# Minibinder substitutions against a DUF1579 domain-containing protein

The target is a DUF1579 domain-containing protein from Actinomycetes.

Target sequence: MTSNCRSTLFDGGANLDEIVFPTKDFSGLTLRLYDTERDEWSLNWVNSLTGRMSPSIVGRFGPNGIGEFHGEEIHQGASVRCRFIWSGITADSARWEQAFSTTGGGWETNWIMDFRRTA

Starting binder sequence: MKKTDKVTVRIENIDLLTGKTTVVEKTITAGEMKSLPEENLSESQLEMFYMLAGLDAKEKGVPILKAFQ

Structure prediction before any mutation:
């Protein structure tokens, strides 16, 4: 397990994890904050090597159980807008998608993970 | 789902410049969902996944990690 612990803060309005990567020489902190006015979460990453917090990824799960989150990513030296979707979440499945936005406003999916219970 | 249950993860990466697709499939135990195969993902991908996979606010959202626990 790469996570040390999940700390429930603000009566569920925040949580904090430390993530240790077994094959890497660094750790990360993830701080997740619920914005009560916007009804959404901000997801914040700090790399132990830099001690700097990355720009937030922001979003929420809707009433249909689909999570949609947006942020900004540095890709090949350039800033791109990114979108992440969690969907198809059941006891036996989940789907993860990442897409990057073009300057023309379209979304191009470039990373998919499908999880399924096999036995 | 029990922690000893097997989960297949299919990882697809698409190179947006060429359209070339790389697909890797691995089987892990459900208790290892937070420990994806690091050799198949970049550091940036791991960071993004762990930020979003660890969201567990039952009062405010759908707990992803409990779907496989």
């Amino acid at each position: 397990m790469t996570s040390n612990c999940r700390s429930t803060l603000f009566d569920g309005g925040a949580n904090l994890d430390e993530i240790v990567f077994p094959t890497k020489d660094f750790s990360g902190l993830t701080l997740r904050l619920y914005d009560t006015e916007r009804d959404e979460w901000s997801l914040n990453w700090v790399n132990s090597l830099t001690g700097r917090m990355s720009p937030s990824i922001v979003g929420r799960f809707g009433p249909n159980g689909i999570g949609e989150f947006h942020g900004e990513e540095i890709h090949q030296g350039a800033s791109v807008r990114c979108r992440f979707i969690w969907s198809g979440i059941t006891a036996d499945s989940a789907r993860w998608e990442q897409a990057f936005s073009t300057t023309g406003g379209g979304w191009e999916t470039n990373w998919i993970m499908d999880f399924r219970r096999t036995a | 789902m029990k922690k000893t249950d097997k989960v297949t993860v299919r990882i697809e990466n698409i190179d947006l410049l060429t359209g070339k697709t790389t697909v890797v499939e691995k089987t892990i135990t459900a208790g290892e969902m937070k420990s994806l195969p690091e050799e198949n993902l970049s550091e940036s991908q791991l960071e993004m996944f762990y930020m979003l996979a660890g969201l567990d606010a039952k009062e405010k959202g759908v707990p992803i990690l409990k779907a496989f626990q």

All structures and binding outcomes here are computed predictions, and none has been measured.

## Helix 2 and the end of strand 1

Trial 1. By the model's reckoning, p.Met48Val/p.Gly54Asp/p.Ala67Ser is a weaker binder than the parent sequence, meaning the best design so far. In binder helix 2, Val48 keeps target Phe84 and Trp96 but trades Ile57 for Trp111. Asp54 loses glycine's backbone hydrogen bond to target Arg32, while Ser67 in helix 3 settles against target Ile89. Either helix 2 change could account for the loss. The starting sequence remains the parent.

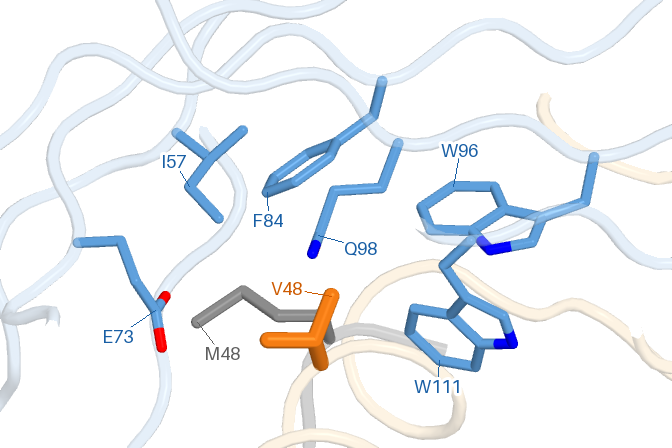
Binder p.Met48Val near target Ile57, Phe84, Trp96 and Trp111, with the old side chain gray, the new one orange and target residues blue. Throughout, dashed lines are the polar contacts of just the one model drawn; the text follows the consensus of the predictions, so the two can differ.

Trial 2. The predicted effect of p.Met1Ala/p.Ile14Val/p.Leu16Phe on binding is roughly neutral. Ala1 largely lets go of target Arg117. Val14 keeps strand 1 paired with target Asn110, as expected of a backbone interaction. In the following loop, Phe16 leaves target Phe100, Glu108 and Asn110 for His75 and Gln76, possibly an even exchange. The parent sequence stays.

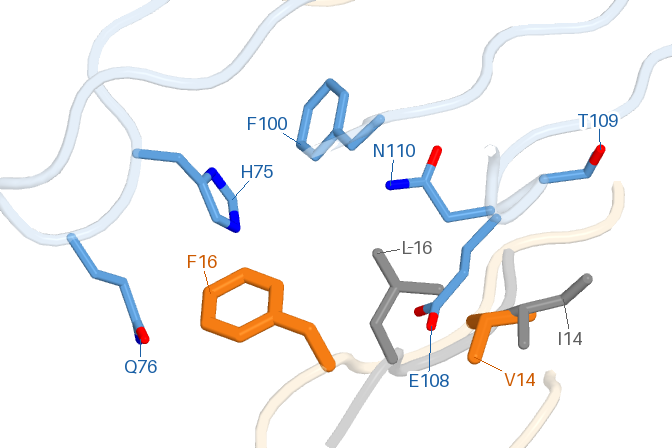
Binder p.Ile14Val/p.Leu16Phe near target His75, Gln76, Phe100 and Asn110.

Trial 3. For p.Met48His/p.Asp56Val/p.Phe68Leu, the computed result is a gain in binding over the parent sequence. His48 retains target Ile57 and Phe84 but releases Trp96. Val56 in helix 2 exchanges a salt bridge with target Arg6 for nonpolar contact with Phe61 and Trp86. Leu68 in helix 3 gives up target Ser93, Ala94 and Phe115. Covering aromatic surface with valine may help, but no substitution is isolated. All three carry forward.

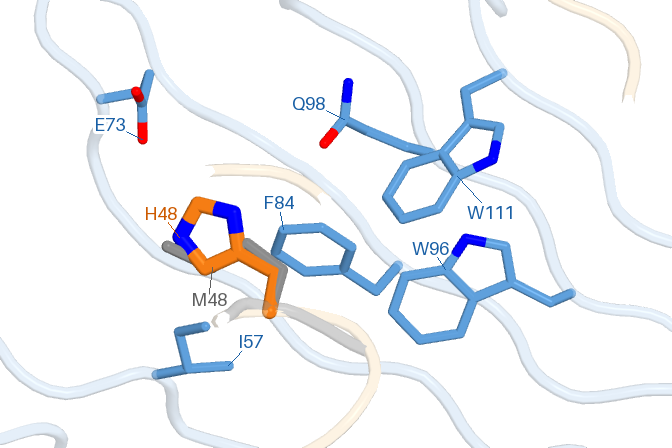
Binder p.Met48His near target Ile57, Glu73, Phe84 and Trp96.

Trial 4. The modeled complex suggests that p.Leu52Phe does not appreciably change binding. At this helix 2 position, phenylalanine meets the same target pocket as leucine: Leu43, Ile57, Phe69, Phe84, Trp86 and Trp96. The pocket seems to accept the ring without rewarding it, and nearby binder Leu55 loses target Arg32 and Leu43. Leu52 is retained.

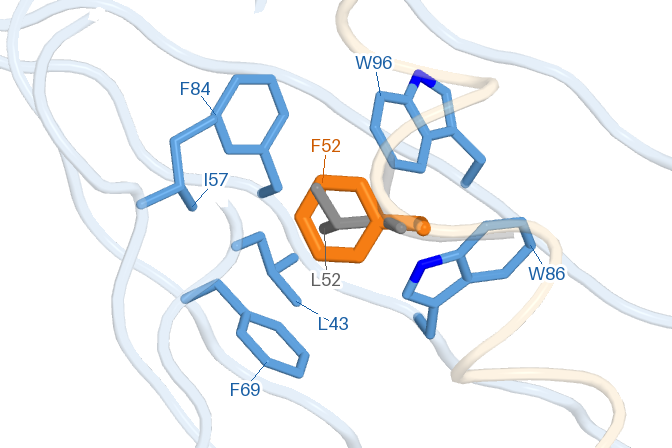
Binder p.Leu52Phe among target Leu43, Ile57, Phe69, Phe84, Trp86 and Trp96.

## Strand 1 and the region around helix 3

Trial 5. Bearing p.Thr8Pro/p.Val56Asp/p.Ile64Phe, the binder is predicted to bind less strongly. The pose shifts, and Pro8 pairs with target Thr118 where threonine paired with Arg116. Proline lacks a backbone NH, which may explain the slipped strand. Asp56 trades target Phe61 and Trp86 for the Arg6 salt bridge. Phe64 keeps target Phe115 but moves from Ser93 and Arg116 to Trp86 and Ala94. None is kept.

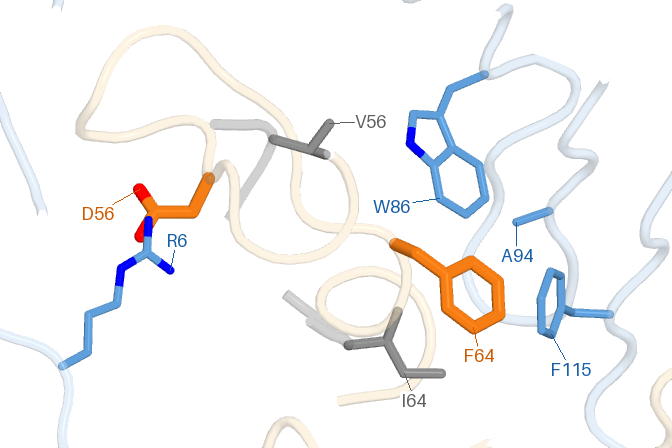
Binder p.Val56Asp/p.Ile64Phe near target Arg6, Trp86, Ala94 and Phe115, with the old binder laid onto the new pose.

Trial 6. Modeled here is p.Val9Trp/p.Arg10Lys/p.Leu16Ala, and it appears to impair binding. Where Val9 touched target Phe115, tryptophan also spreads to Asp92, Arg116 and Arg117. Lys10 pairs with target Arg116 instead of Asp114, and Ala16 leaves target Phe100 and Glu108 to pair with Asn110. The strand slips again, perhaps to accommodate tryptophan's bulk, and binder Asp5 loses its salt bridge to target Arg117. The parent sequence stands.

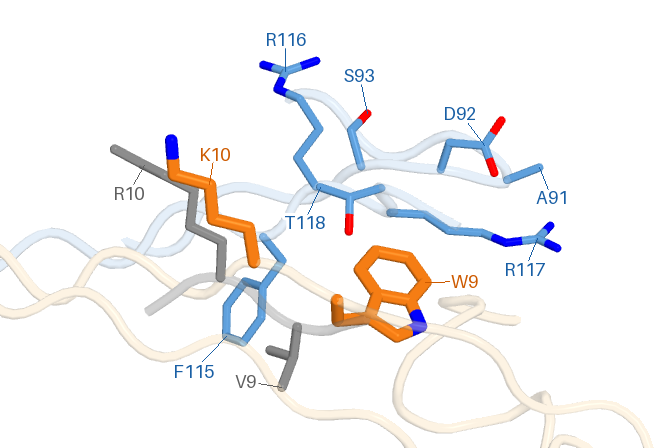
Binder p.Val9Trp/p.Arg10Lys near target Asp92, Phe115, Arg116 and Arg117, with the old binder laid onto the new pose.

Trial 7. By the model's reckoning, p.Val62Ser is a stronger binder than the parent sequence. Valine in this loop rested against target Ile89, whereas serine only grazes Ile89 and Thr90. Binder Leu68 gains contact with target Phe115. A small polar residue may suit the loop, though the contacts do not clearly explain the gain. Ser62 carries forward.

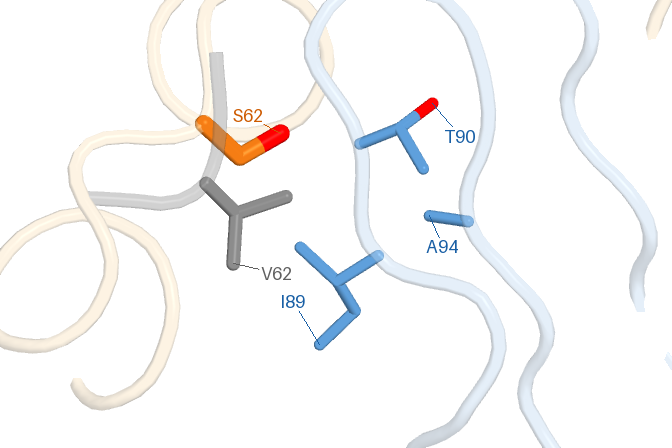
Binder p.Val62Ser near target Ile89, Thr90 and Ala94.

Trial 8. The predicted effect of p.Val9Ala on binding is strongly detrimental. Alanine still reaches target Phe115, but binder Phe49 loses target Trp96, and binder Lys58 loses its salt bridge to target Asp17. Valine's branched side chain favors strands and fills more space. Taken with the tryptophan variant, this suggests that position 9 needs moderate bulk. Val9 stays.

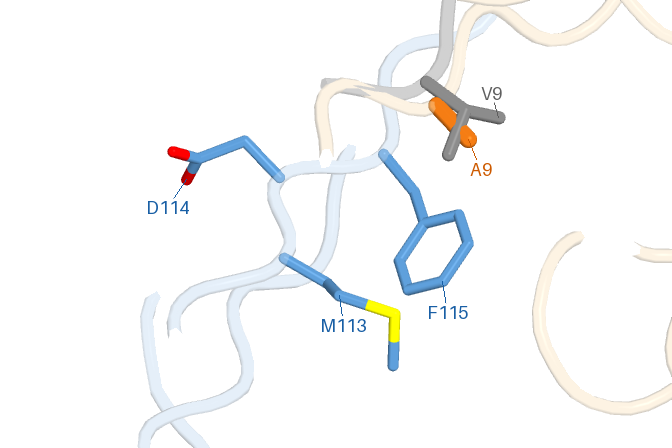
Binder p.Val9Ala beside target Met113, Asp114 and Phe115.

Trial 9. For p.Asp5Val/p.Glu12Thr/p.Glu47Ile, the computed result is a loss of binding relative to the parent sequence. Val5 touches target Arg117 but cannot form aspartate's salt bridge. Thr12 keeps the backbone pairing with target Ile112 without glutamate's packing. Ile47 in helix 2 adds target Phe21 and Phe26 to Trp45, apparently too little to compensate. None is kept.

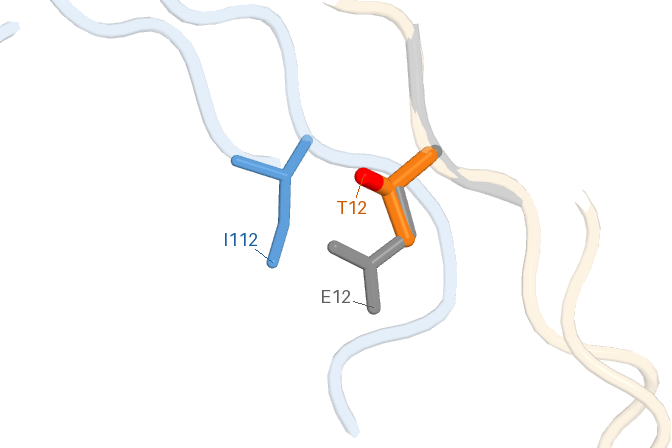
Binder p.Glu12Thr beside target Ile112.

## Helix 2 and the aromatic pocket

Trial 10. The modeled complex suggests that p.Val7Ile/p.Leu52Ala/p.Lys58Asn loosens binding. Ile7 preserves valine's contact with target Phe115. Ala52 reaches only Trp86 and Trp96 in the target pocket that leucine filled, and Asn58 loses target Asn15 and the Asp17 salt bridge. An underfilled pocket and a lost charge pair are both plausible causes. The parent sequence stays.

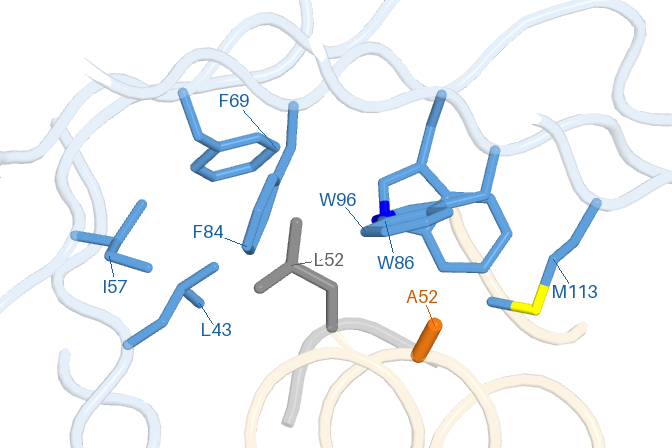
Binder p.Leu52Ala among target Leu43, Phe69, Phe84, Trp86 and Trp96.

Trial 11. Bearing p.Thr8Ile/p.Leu17Lys/p.Leu52His, the binder is predicted to bind with about unchanged strength. Ile8 maintains the backbone pairing with target Arg116 and adds contact with Thr118. Lys17, like leucine, only skims target Gln76. His52 keeps the target pocket except Ile57 and hydrogen-bonds to Trp86, so the site may tolerate polarity given enough bulk and a bonding partner. Nothing carries forward.

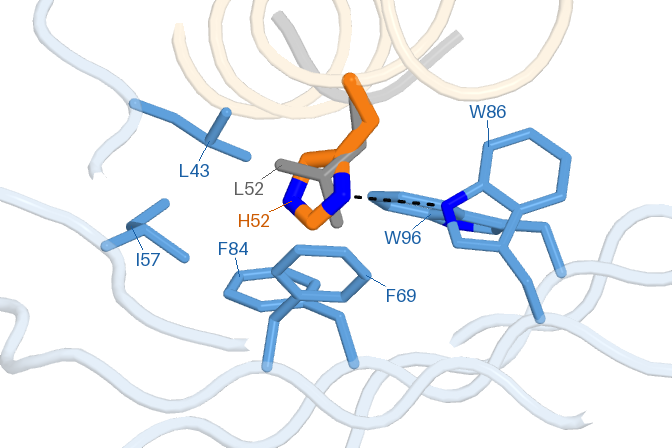
Binder p.Leu52His among target Leu43, Ile57, Phe69 and Trp86.

Trial 12. Modeled here is p.Arg10Lys/p.Ile11Leu/p.Phe49Tyr, and it appears to impair binding severely. Lys10 and Leu11 preserve the contacts with target Asp114 and Met113, respectively. Tyr49 keeps target Trp86, Trp111, Met113 and Phe115 but loses Trp96. So small a contact change hardly explains the drop. Burying a hydroxyl among nonpolar residues may be costly, as may leucine's lower strand preference. None is kept.

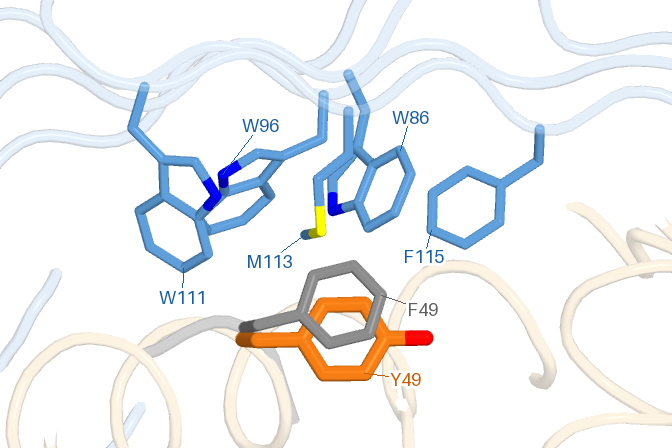
Binder p.Phe49Tyr among target Trp86, Trp96, Trp111, Met113 and Phe115.

Trial 13. By the model's reckoning, p.Leu16Met/p.His48Met/p.Pro63Val is a far weaker binder than the parent sequence. Met16 keeps leucine's partners. Met48 holds target Phe84 but swaps Ile57 for Trp96 and Trp111, and Val63 has only a faint version of proline's contact with target Ala91. Losing histidine's fit or proline's rigidity in helix 3 could matter, but the trial cannot separate them. The parent sequence stands.

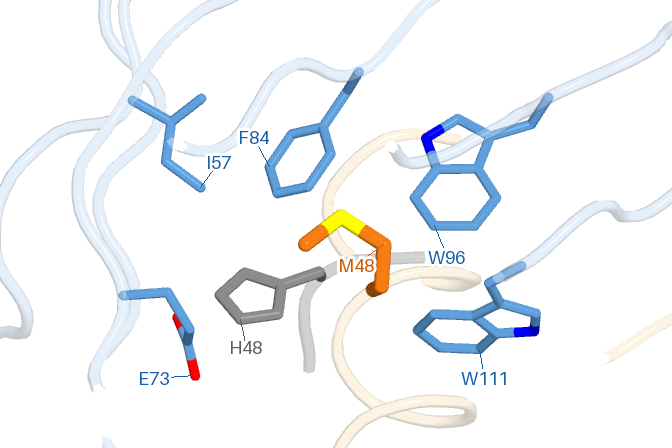
Binder p.His48Met near target Ile57, Phe84, Trp96 and Trp111.

Trial 14. The predicted effect of p.His48Asp/p.Leu55Trp/p.Gln69Lys on binding is strongly detrimental. Asp48 loses target Ile57 and places a negative charge near target Glu73, a likely repulsion. Trp55 exchanges target Trp41 for Phe61 and may crowd its neighbors, since binder Tyr50 loses its backbone hydrogen bond to target Arg32. Terminal Lys69 loses only marginal contacts with target Ser3 and Asp17. None is kept.

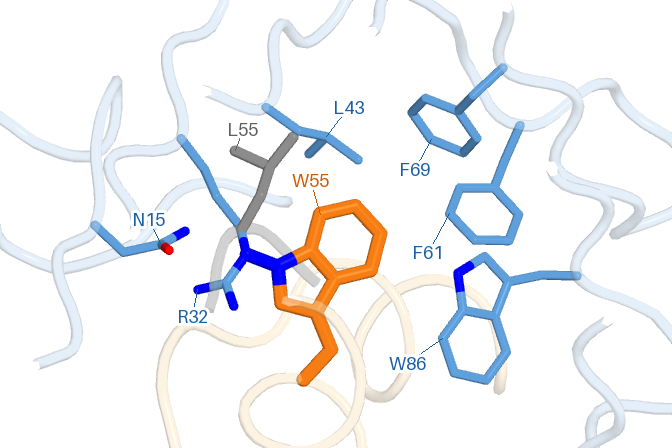
Binder p.Leu55Trp near target Arg32, Leu43, Phe61 and Phe69, with the old binder laid onto the new pose.

## Around the target's C-terminal strand

Trial 15. For p.Lys6Ile/p.Thr27Glu/p.Pro37Leu, the computed result is a gain in binding over the parent sequence. Ile6 keeps the backbone pairing with target Thr118 and Ala119 and now also nestles against Ala119. Glu27 in strand 2 turns a glancing contact with target Thr118 into a hydrogen bond. Leu37 reaches target Phe115, where proline had no stable partner, and may also steady helix 1. Any of these could contribute, and all three carry forward.

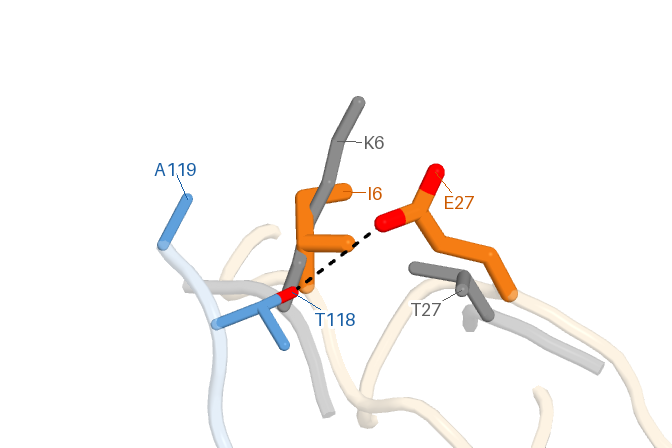
Binder p.Lys6Ile/p.Thr27Glu beside target Thr118 and Ala119.

Trial 16. The modeled complex suggests that p.Leu68Thr leaves binding about the same. Threonine nearly loses leucine's contact with target Phe115, while binder Ile64 and Leu65 pick up target Arg116 and Ala94, respectively. Helix 3 seems able to compensate for a smaller residue here. Leu68 is retained.

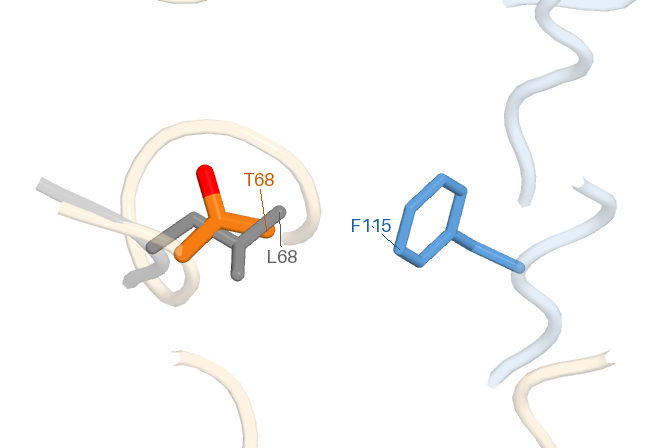
Binder p.Leu68Thr beside target Phe115.

## The whole interface

The best design overall comes from trial 15 and carries p.Lys6Ile/p.Thr27Glu/p.Pro37Leu/p.Met48His/p.Asp56Val/p.Val62Ser/p.Phe68Leu. It is predicted to bind far better than the starting sequence, with a confidently modeled interface.

Final binder sequence: MKKTDIVTVRIENIDLLTGKTTVVEKEITAGEMKSLLEENLSESQLEHFYMLAGLVAKEKGSPILKALQ

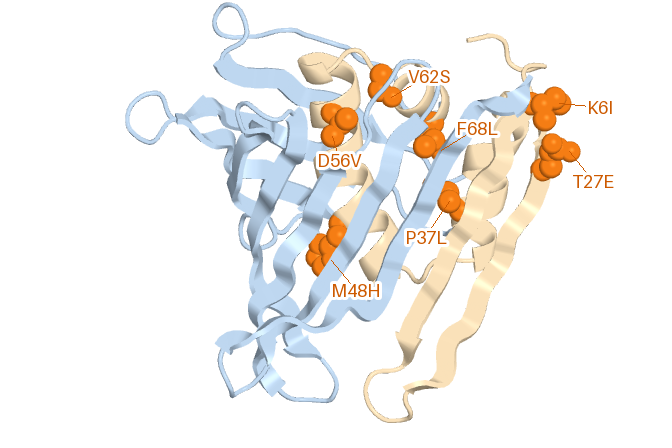
The final complex, with the target pale blue, the binder pale orange and side chains that differ from the start as orange spheres.

The predictions favor a binder whose strand 1 pairs, through the backbone of its even positions from 6 to 14, with the target strand running from Asn110 to Ala119. Binder position 9 is best served by a medium, branched side chain against target Phe115, and alanine there is enough for a large loss. Variants with Pro8 or Trp9 shift the pairing and fare worse.

They also favor a helix 2 that fills the target's aromatic surface with binder Phe49, Leu52, Leu55 and Val56, with His48 beside target Ile57 and Phe84. Binder position 52 tolerates phenylalanine or histidine. Side chains to avoid in the binder include Ala52, Tyr49, Trp55, Asp56 and an acid at 48 near target Glu73, although each is seen only alongside other substitutions.

At the edges, the predictions favor serine over valine at binder position 62 and accept leucine or threonine at 68. Ile6, Glu27 and Leu37 are favored as a group, and every variant that loses the salt bridge from binder Asp5 to target Arg117 is predicted to bind less well.